# Minibinder design against a NIPSNAP family protein

This site on the NIPSNAP family protein from Microbacterium yannicii mixes greasy side chains with arginines across helices, loops and an exposed strand edge. A binder has to cover the nonpolar surface while leaving the nearby charges and backbone groups with hydrogen-bond partners or access to water.

Target sequence: MPASGPPPGRRRRAAKRAPDPASRPADVVDAPGDTAEVRHNRSRAGRSLAGSTDERSPMITIHLRYEIDPEKLEEFTQYGREWIRLVNRLGGTHHGYFMPSEGDSDEAFALFTFPSMAEYEAYRIASRTDPECVAAFQFARDTQCIRRYERRFQTPVFD

Starting minibinder, 63 residues: RKIKYLDDETYDRLKKMYFKLLEKAKKKGDLTDKTFEKIFKKMIKKNDNPEDVEDFFYQFFMQ

A model of the two together, with the target as the first chain:
Amino acid sequence: MPASGPPPGRRRRAAKRAPDPASRPADVVDAPGDTAEVRHNRSRAGRSLAGSTDERSPMITIHLRYEIDPEKLEEFTQYGREWIRLVNRLGGTHHGYFMPSEGDSDEAFALFTFPSMAEYEAYRIASRTDPECVAAFQFARDTQCIRRYERRFQTPVFD
Amino acid sequence: RKIKYLDDETYDRLKKMYFKLLEKAKKKGDLTDKTFEKIFKKMIKKNDNPEDVEDFFYQFFMQ
């Protein structure tokens, strides 16, 4: 039996189980913690004003890791400066963008904190219609400075 | 996940569709996470290529 042509190569190899497009809003979720438990618990628990101070969601830091086009560092820097302002205007505390320096030339990070997951969620809803946020999203689209991003949620430890 | 940038024509069409649905939803009441889930599902139903809608949302909300 000859080691004949590349039978696997002939078949269209589906990317490793591409996301199910029709019924999956998961690719559009803002954060993993937003999808089920936080949203459900917040809507139920928010009606009690007499509860203990522990009924509020804990402070949350959003950690964005970007893979950027290294030929577009100036554009990405402009994107970052705008989002520092926008996050601060919409109720967060932005800790800054951290650009490539030594090492990899295409990796950057941003961190910002909200007083609670609920306030983060309100910020996300507002940002989807805010004209300045929409313009900032359009700028990232127009420049294509971002190749990949990942969003994580972390509990901050401050002084 | 790597961003798959849509061509300008598709992006602009989906952006217009998104904001049309968004404006309609704003007139009905407060926006919630469920509002955006409904908009996403409706855009999936209205488009022959649902992957384009997924790519639109991923690149449009990438902050």

All structures and binding outcomes here were estimated by computation, and none was measured. Each mutant was built on the baseline, the best design up to that point, and compared with it.

## The binder's ends and the target's arginines

F40Q/Q63R made the modelled interaction much weaker. Binder F40, in helix 2, had rested against target V28. The terminal Q63 had lain against target W83 and F137, with its backbone hydrogen-bonded to R151. The mutant could not be placed reliably. An arginine may be unwelcome among the target's own positive charges, though the two swaps were not separated.

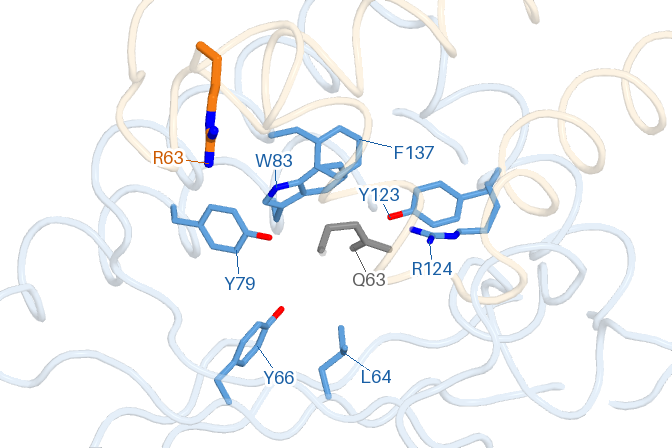
Q63R overlaid on the baseline pose near target W83, R124 and F137, with the old side chain gray, the new one orange and target residues blue. The close-ups each come from a single predicted structure, whose polar contacts are dashed; the discussion ignores those that don't recur across predictions.

D33N/F61W was predicted to be very damaging. Binder D33, in the loop before helix 2, had formed a salt bridge with target R128 while sitting near the like charge of E121. Binder F61, in the tail, had contacted target R128 and F137. No dependable complex emerged. Asparagine removes both the attraction and the repulsion at position 33, and tryptophan may be too bulky for position 61.

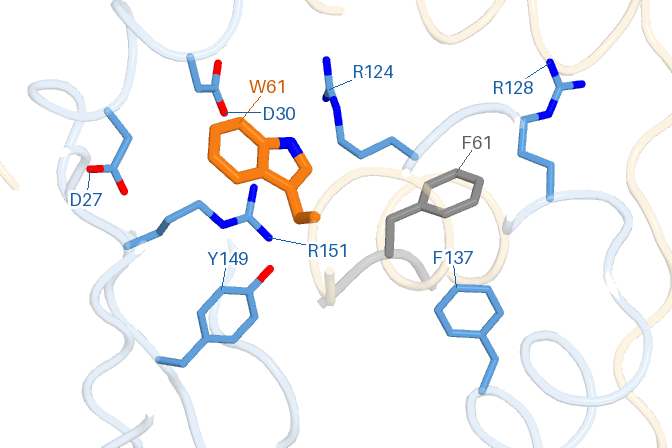
F61W near target R124, R128 and F137.

I3E/Y11L came out far behind in the prediction. Binder I3 had nestled against target I146, R147 and Y149, pairing backbone to backbone with R147, while Y11 in helix 1 had leaned on target R141. The mutant's placement was uncertain. Glutamate would put a charge on a largely greasy strand surface, and leucine lacks a flat ring to lay against arginine, so either could be responsible.

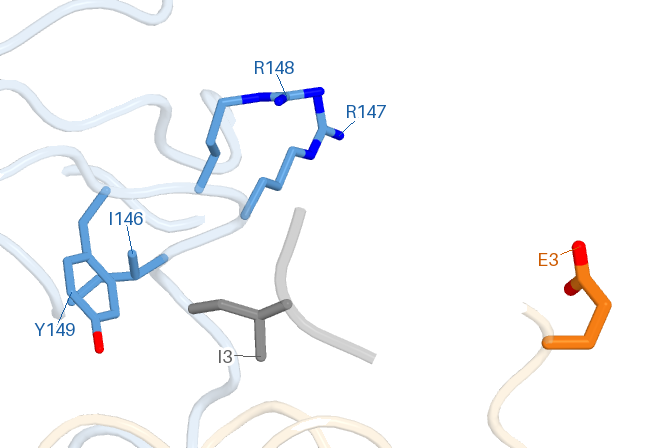
I3E overlaid on the baseline pose beside target I146, R147 and Y149.

M62P was computed to be highly unfavorable. Binder M62, in the tail, had filled a nonpolar patch formed by target A140, I146 and Y149. With proline, the model found no convincing fit. Its short ring probably cannot reach as far, and it also constrains the backbone.

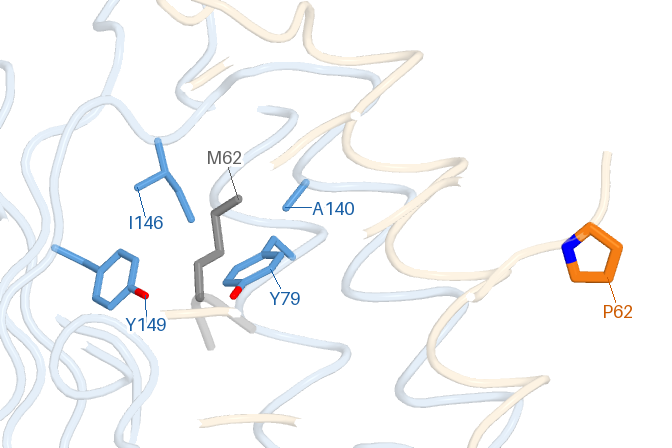
M62P overlaid on the baseline pose near target A140, I146 and Y149.

With M62S, the modelled interaction again became much weaker, and the binding arrangement was unresolved. Serine leaves the backbone flexible but is small and polar. Taken together, these single swaps suggest that the patch needs a sizeable hydrophobic side chain. The starting design remained the baseline.

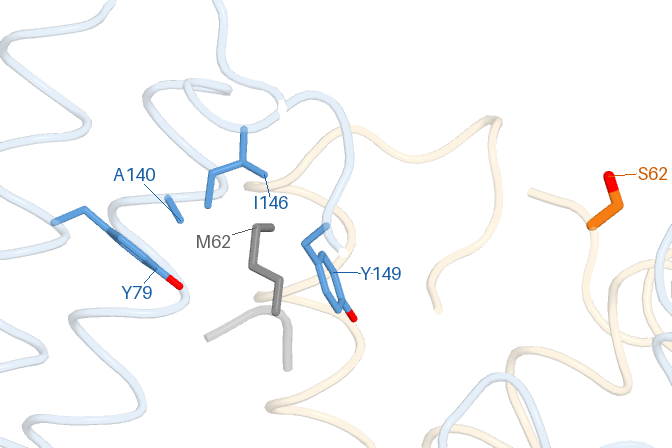
M62S overlaid on the baseline pose near target A140, I146 and Y149.

## The faces of helices 1 and 2

F40A/D48E was predicted to be advantageous and became the baseline. Alanine gave up the contact between binder F40 and target V28, and loop position 48 made no lasting contact as either aspartate or glutamate. The binder settled a little differently. These contacts do not explain the gain, but they show that the design could do without the ring at position 40.

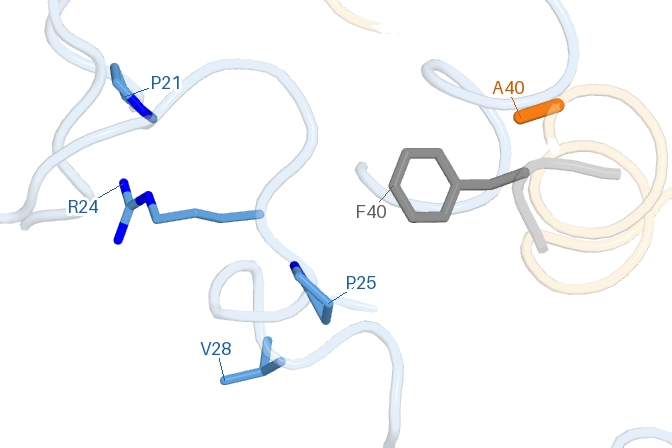
F40A near target P21, R24 and V28.

D7E/Y18I/L22N fell far behind in the prediction. Binder D7, in the N-terminal loop, had grazed target R141. In helix 1, Y18 had grazed target R128 and L22 had rested on T129. The mutant docked differently, with E7 brushing target R128, I18 brushing D27 and N22 out of contact. Losing nonpolar cover over T129 may have contributed, but the rearrangement obscures each swap's role.

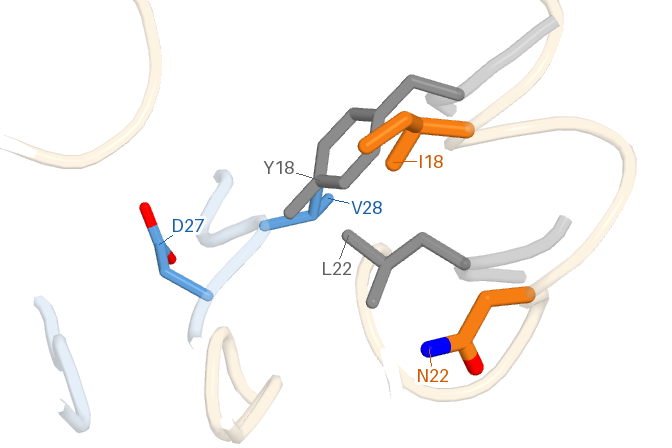
Y18I and L22N near target D27 and V28, with the old binder overlaid on the new pose.

Y5T/Y11K/F36D greatly weakened the modelled interaction. Binder Y5, in the N-terminal loop, had lain against target R141 and Q144 and hydrogen-bonded to the I146 backbone. Binder Y11 had contacted target Q138 and R141, and F36 in helix 2 had covered R128. No reliable structure of the complex was obtained. Three rings disappeared at once, and the lysine would have brought a positive charge close to R141.

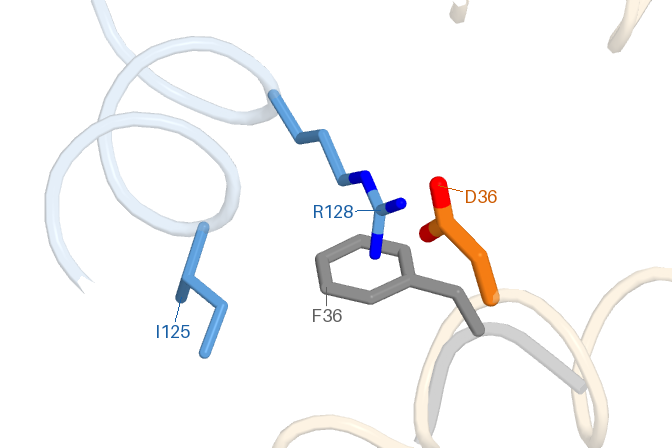
F36D overlaid on the baseline pose beside target I125 and R128.

Y11F strengthened the modelled interaction and was carried forward. Phenylalanine kept the contact with target R141 but lost the tyrosine's hydrogen bond and packing with Q138. As the binder adjusted, its Q63 also came to rest against target Y79. This single swap showed that the hydroxyl was dispensable, and the ring against arginine is probably the useful part.

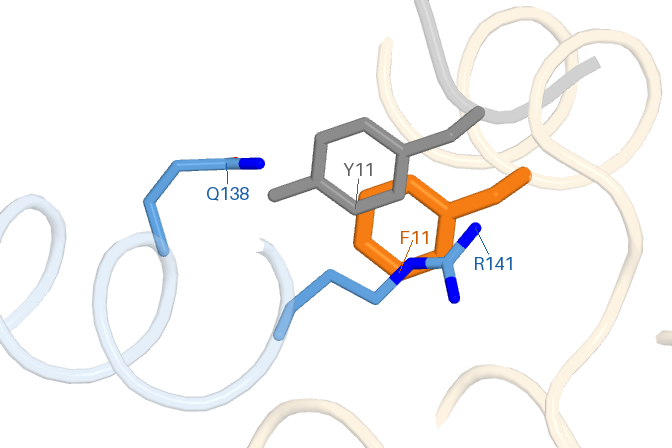
Y11F beside target Q138 and R141.

Y18K/Q59D was computed to be strongly unfavorable. Binder Y18 had only skimmed target R128, as Q59 in helix 3 had skimmed R141. The mutant had no trustworthy placement. Lysine could be repelled by R128, whereas aspartate might have been expected to suit R141. Such light contacts do not readily explain so large a loss.

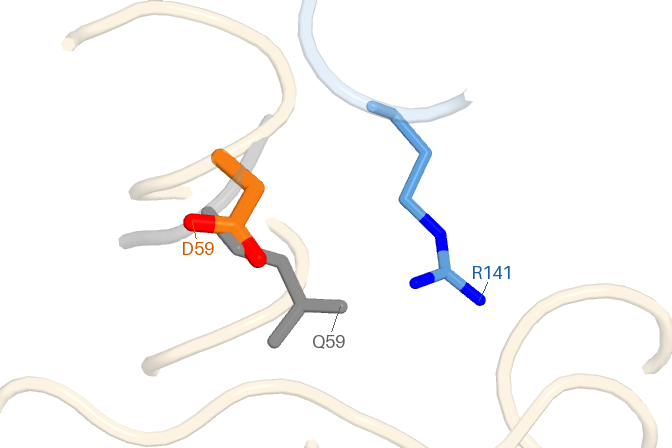
Q59D overlaid on the baseline pose near target R141.

F11I/F36Y/Q59H was predicted to be severely damaging. Binder F11 had lain on target R141, F36 had covered I125 and R128, and Q59 had been at the fringe of R141. The model could not settle on a complex. As with leucine and lysine earlier, a nonaromatic residue at position 11 accompanied a large loss, although other swaps came with it each time.

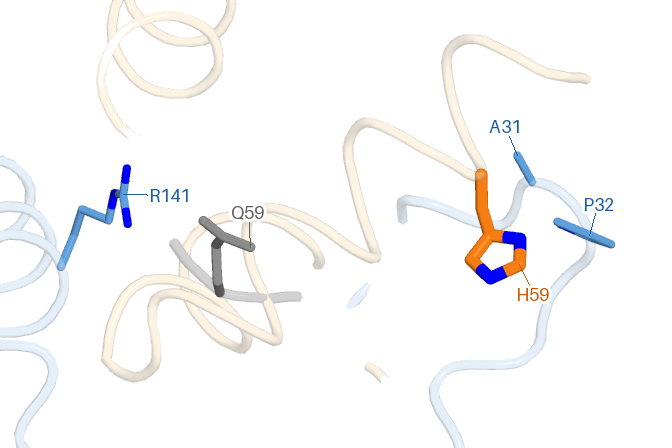
Q59H overlaid on the baseline pose near target A31, P32 and R141.

## The tail and the surface around target T129

T32V/Q63F was predicted to be tolerated, with essentially no change, and the baseline stayed. Binder loop position 32 brushed target I125 before and after. Binder Q63 had contacted target Y79, W83 and F137 and hydrogen-bonded to Y66, Y79, Y97, R124 and R151. F63 instead lay against target G5, P6, P21, A22 and R128, with a backbone hydrogen bond to G5. Binder Y58 also lost its bond to the target Y149 backbone. The new contacts may have offset the loss of the polar pocket.

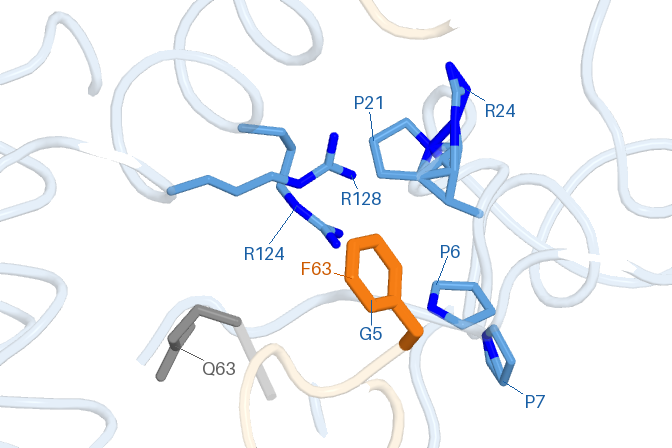
Q63F near target G5, P6, P21 and R128, with the old binder overlaid on the new pose.

L22D/F57M came out behind in the prediction. Binder L22 had sat against target T129, which aspartate hardly reached. Position 57, in helix 3, stayed clear of the target with either residue. The binder moved, separating its F36 from target I125 and its Q63 from Y79. Like L22N, this suggests that a polar side chain suits position 22 poorly, though F57M may have altered the binder's own packing.

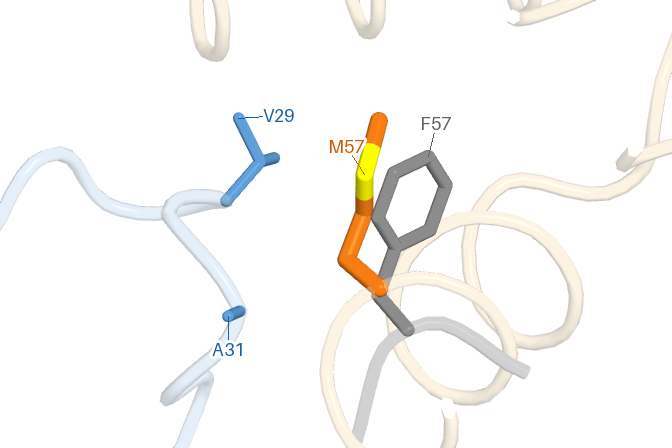
F57M near target V29 and A31.

K26E/M62I was computed to be favorable and became the baseline. Position 26, in binder helix 1, remained at the edge of target T129. I62 preserved methionine's contacts with target I146 and Y149 and its backbone hydrogen bond to R151. With a change in seating, binder F61 gained a backbone bond to target R124, while Q63 lost its Y79 packing and its R151 bond. Isoleucine supplies the hydrophobic bulk that proline and serine lacked, and glutamate may suit an arginine-rich target, but neither swap can be credited alone.

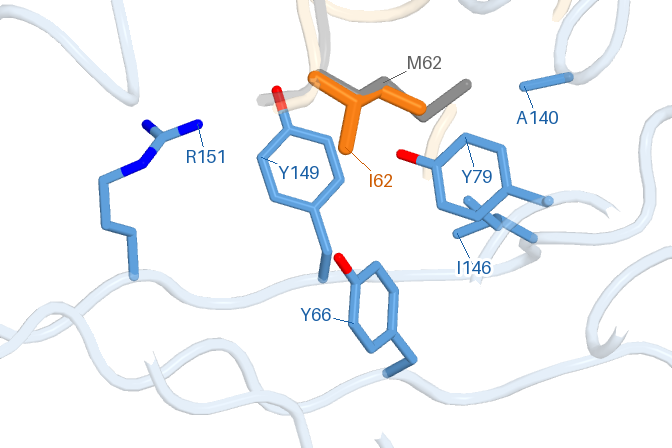
M62I beside target I146, Y149 and R151.

## The loop before helix 2 and the flanking helices

L22V/D33W/F36N came out ahead in the prediction and was kept. Binder V22 maintained the contact with target T129. D33 had by then only grazed target I125, whereas W33 spread across A31, E121 and R124. N36 stayed against target R128 but gave up phenylalanine's contact with I125. Elsewhere, the binder's T32 backbone gained a hydrogen bond to target R128, its Q63 rearranged its bonds, and its Y5 drew away from R141. The broad tryptophan ring plausibly made up for the ring removed at position 36, though the swaps were only tested together.

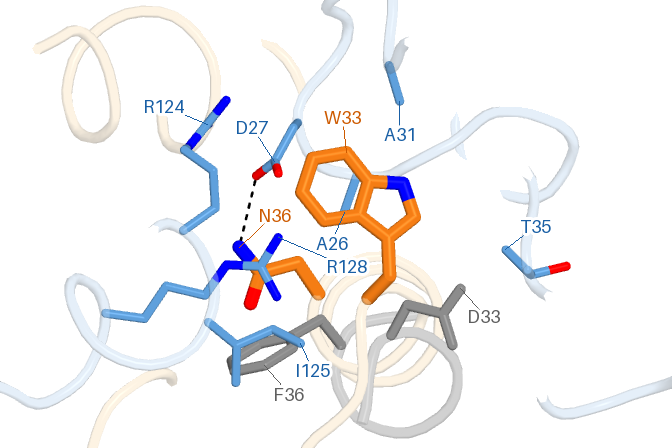
D33W and F36N near target A31, R124, I125 and R128.

E26I/E54L made the modelled interaction far weaker. Binder E26 had been just within reach of target T129, and E54 in helix 3 just within reach of P19. The mutant could not be positioned with any certainty. These marginal contacts do not account for the loss, although removing two negative charges may matter against so many arginines.

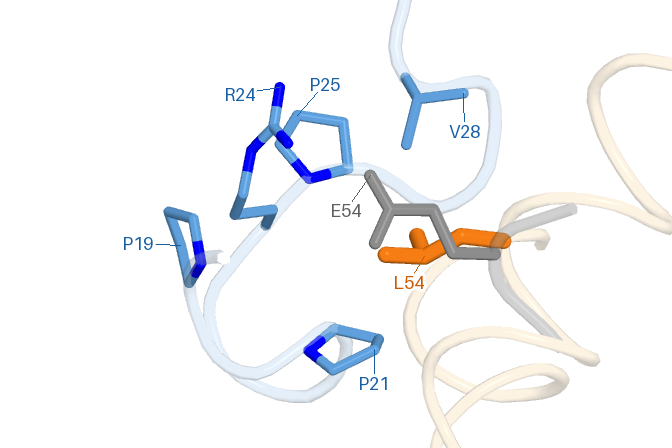
E54L overlaid on the baseline pose near target P19, P21 and R24.

A40V/Y58F left the modelled interaction about the same and was not adopted. Binder V40 reached target V29, where alanine had made no lasting contact. In helix 3, F58 kept its packing and backbone hydrogen bond with target Y149 but lost the bond made by the tyrosine hydroxyl. Binder R1 gained a backbone pairing with target Y149 and N36 reached I125, while V22 left T129, T32 lost its R128 bond and W33 left E121. The gains and losses apparently balanced.

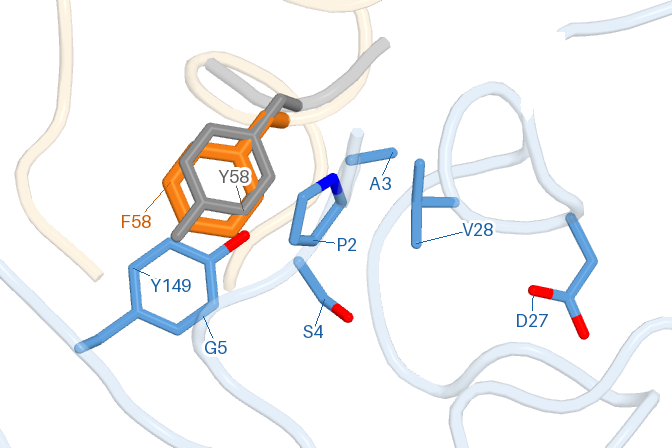
Y58F near target V28 and Y149.

## What this target wants

The best design carried Y11F/L22V/K26E/D33W/F36N/F40A/D48E/M62I. It came out far ahead of the start in the prediction, with a confidently modelled interface.

Final sequence: RKIKYLDDETFDRLKKMYFKLVEKAEKKGDLTWKTNEKIAKKMIKKNENPEDVEDFFYQFFIQ

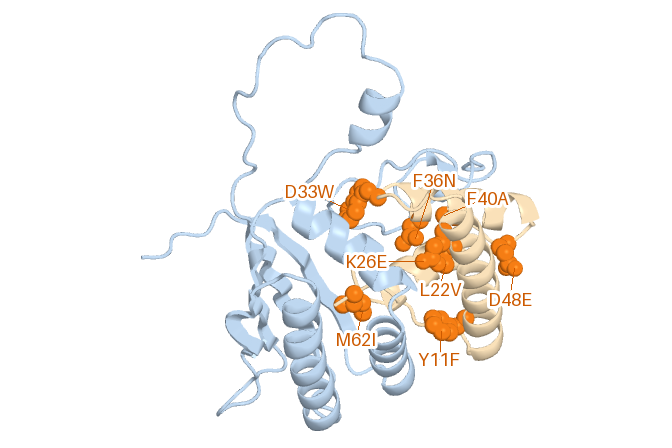
The whole final complex, with the target pale blue, the binder pale orange and side chains that differ from the start as orange spheres.

The predictions favor hydrophobic cover over target I146 and Y149, supplied by binder I3, Y58 and a methionine or isoleucine at position 62. Hydrogen bonds from binder I3, Y5, Y58 and I62 hold the same strand region.

Along the target's helices, the predictions favor an aromatic ring at binder position 11 against R141, with phenylalanine ahead of tyrosine and a salt bridge from binder D8 alongside. Target T129 appears to prefer leucine or valine at position 22. Binder F19, F60 and F61 cover target V134 and F137, although F19 and F60 were never varied. Tryptophan at 33 with asparagine at 36 suited the region from target E121 to R128 as part of a combined change. Binder Q63 fits the pocket lined by target Y66, Y79, W83 and Y97, though a mutant with phenylalanine lying elsewhere did about as well. Position 40 can be small.

The predictions argue most clearly against proline or serine at binder position 62. Evidence from combined swaps also cautions against a charge at 3, a nonaromatic residue at 11, a polar residue at 22, and added positive charge or lost negative charge near the target's arginines.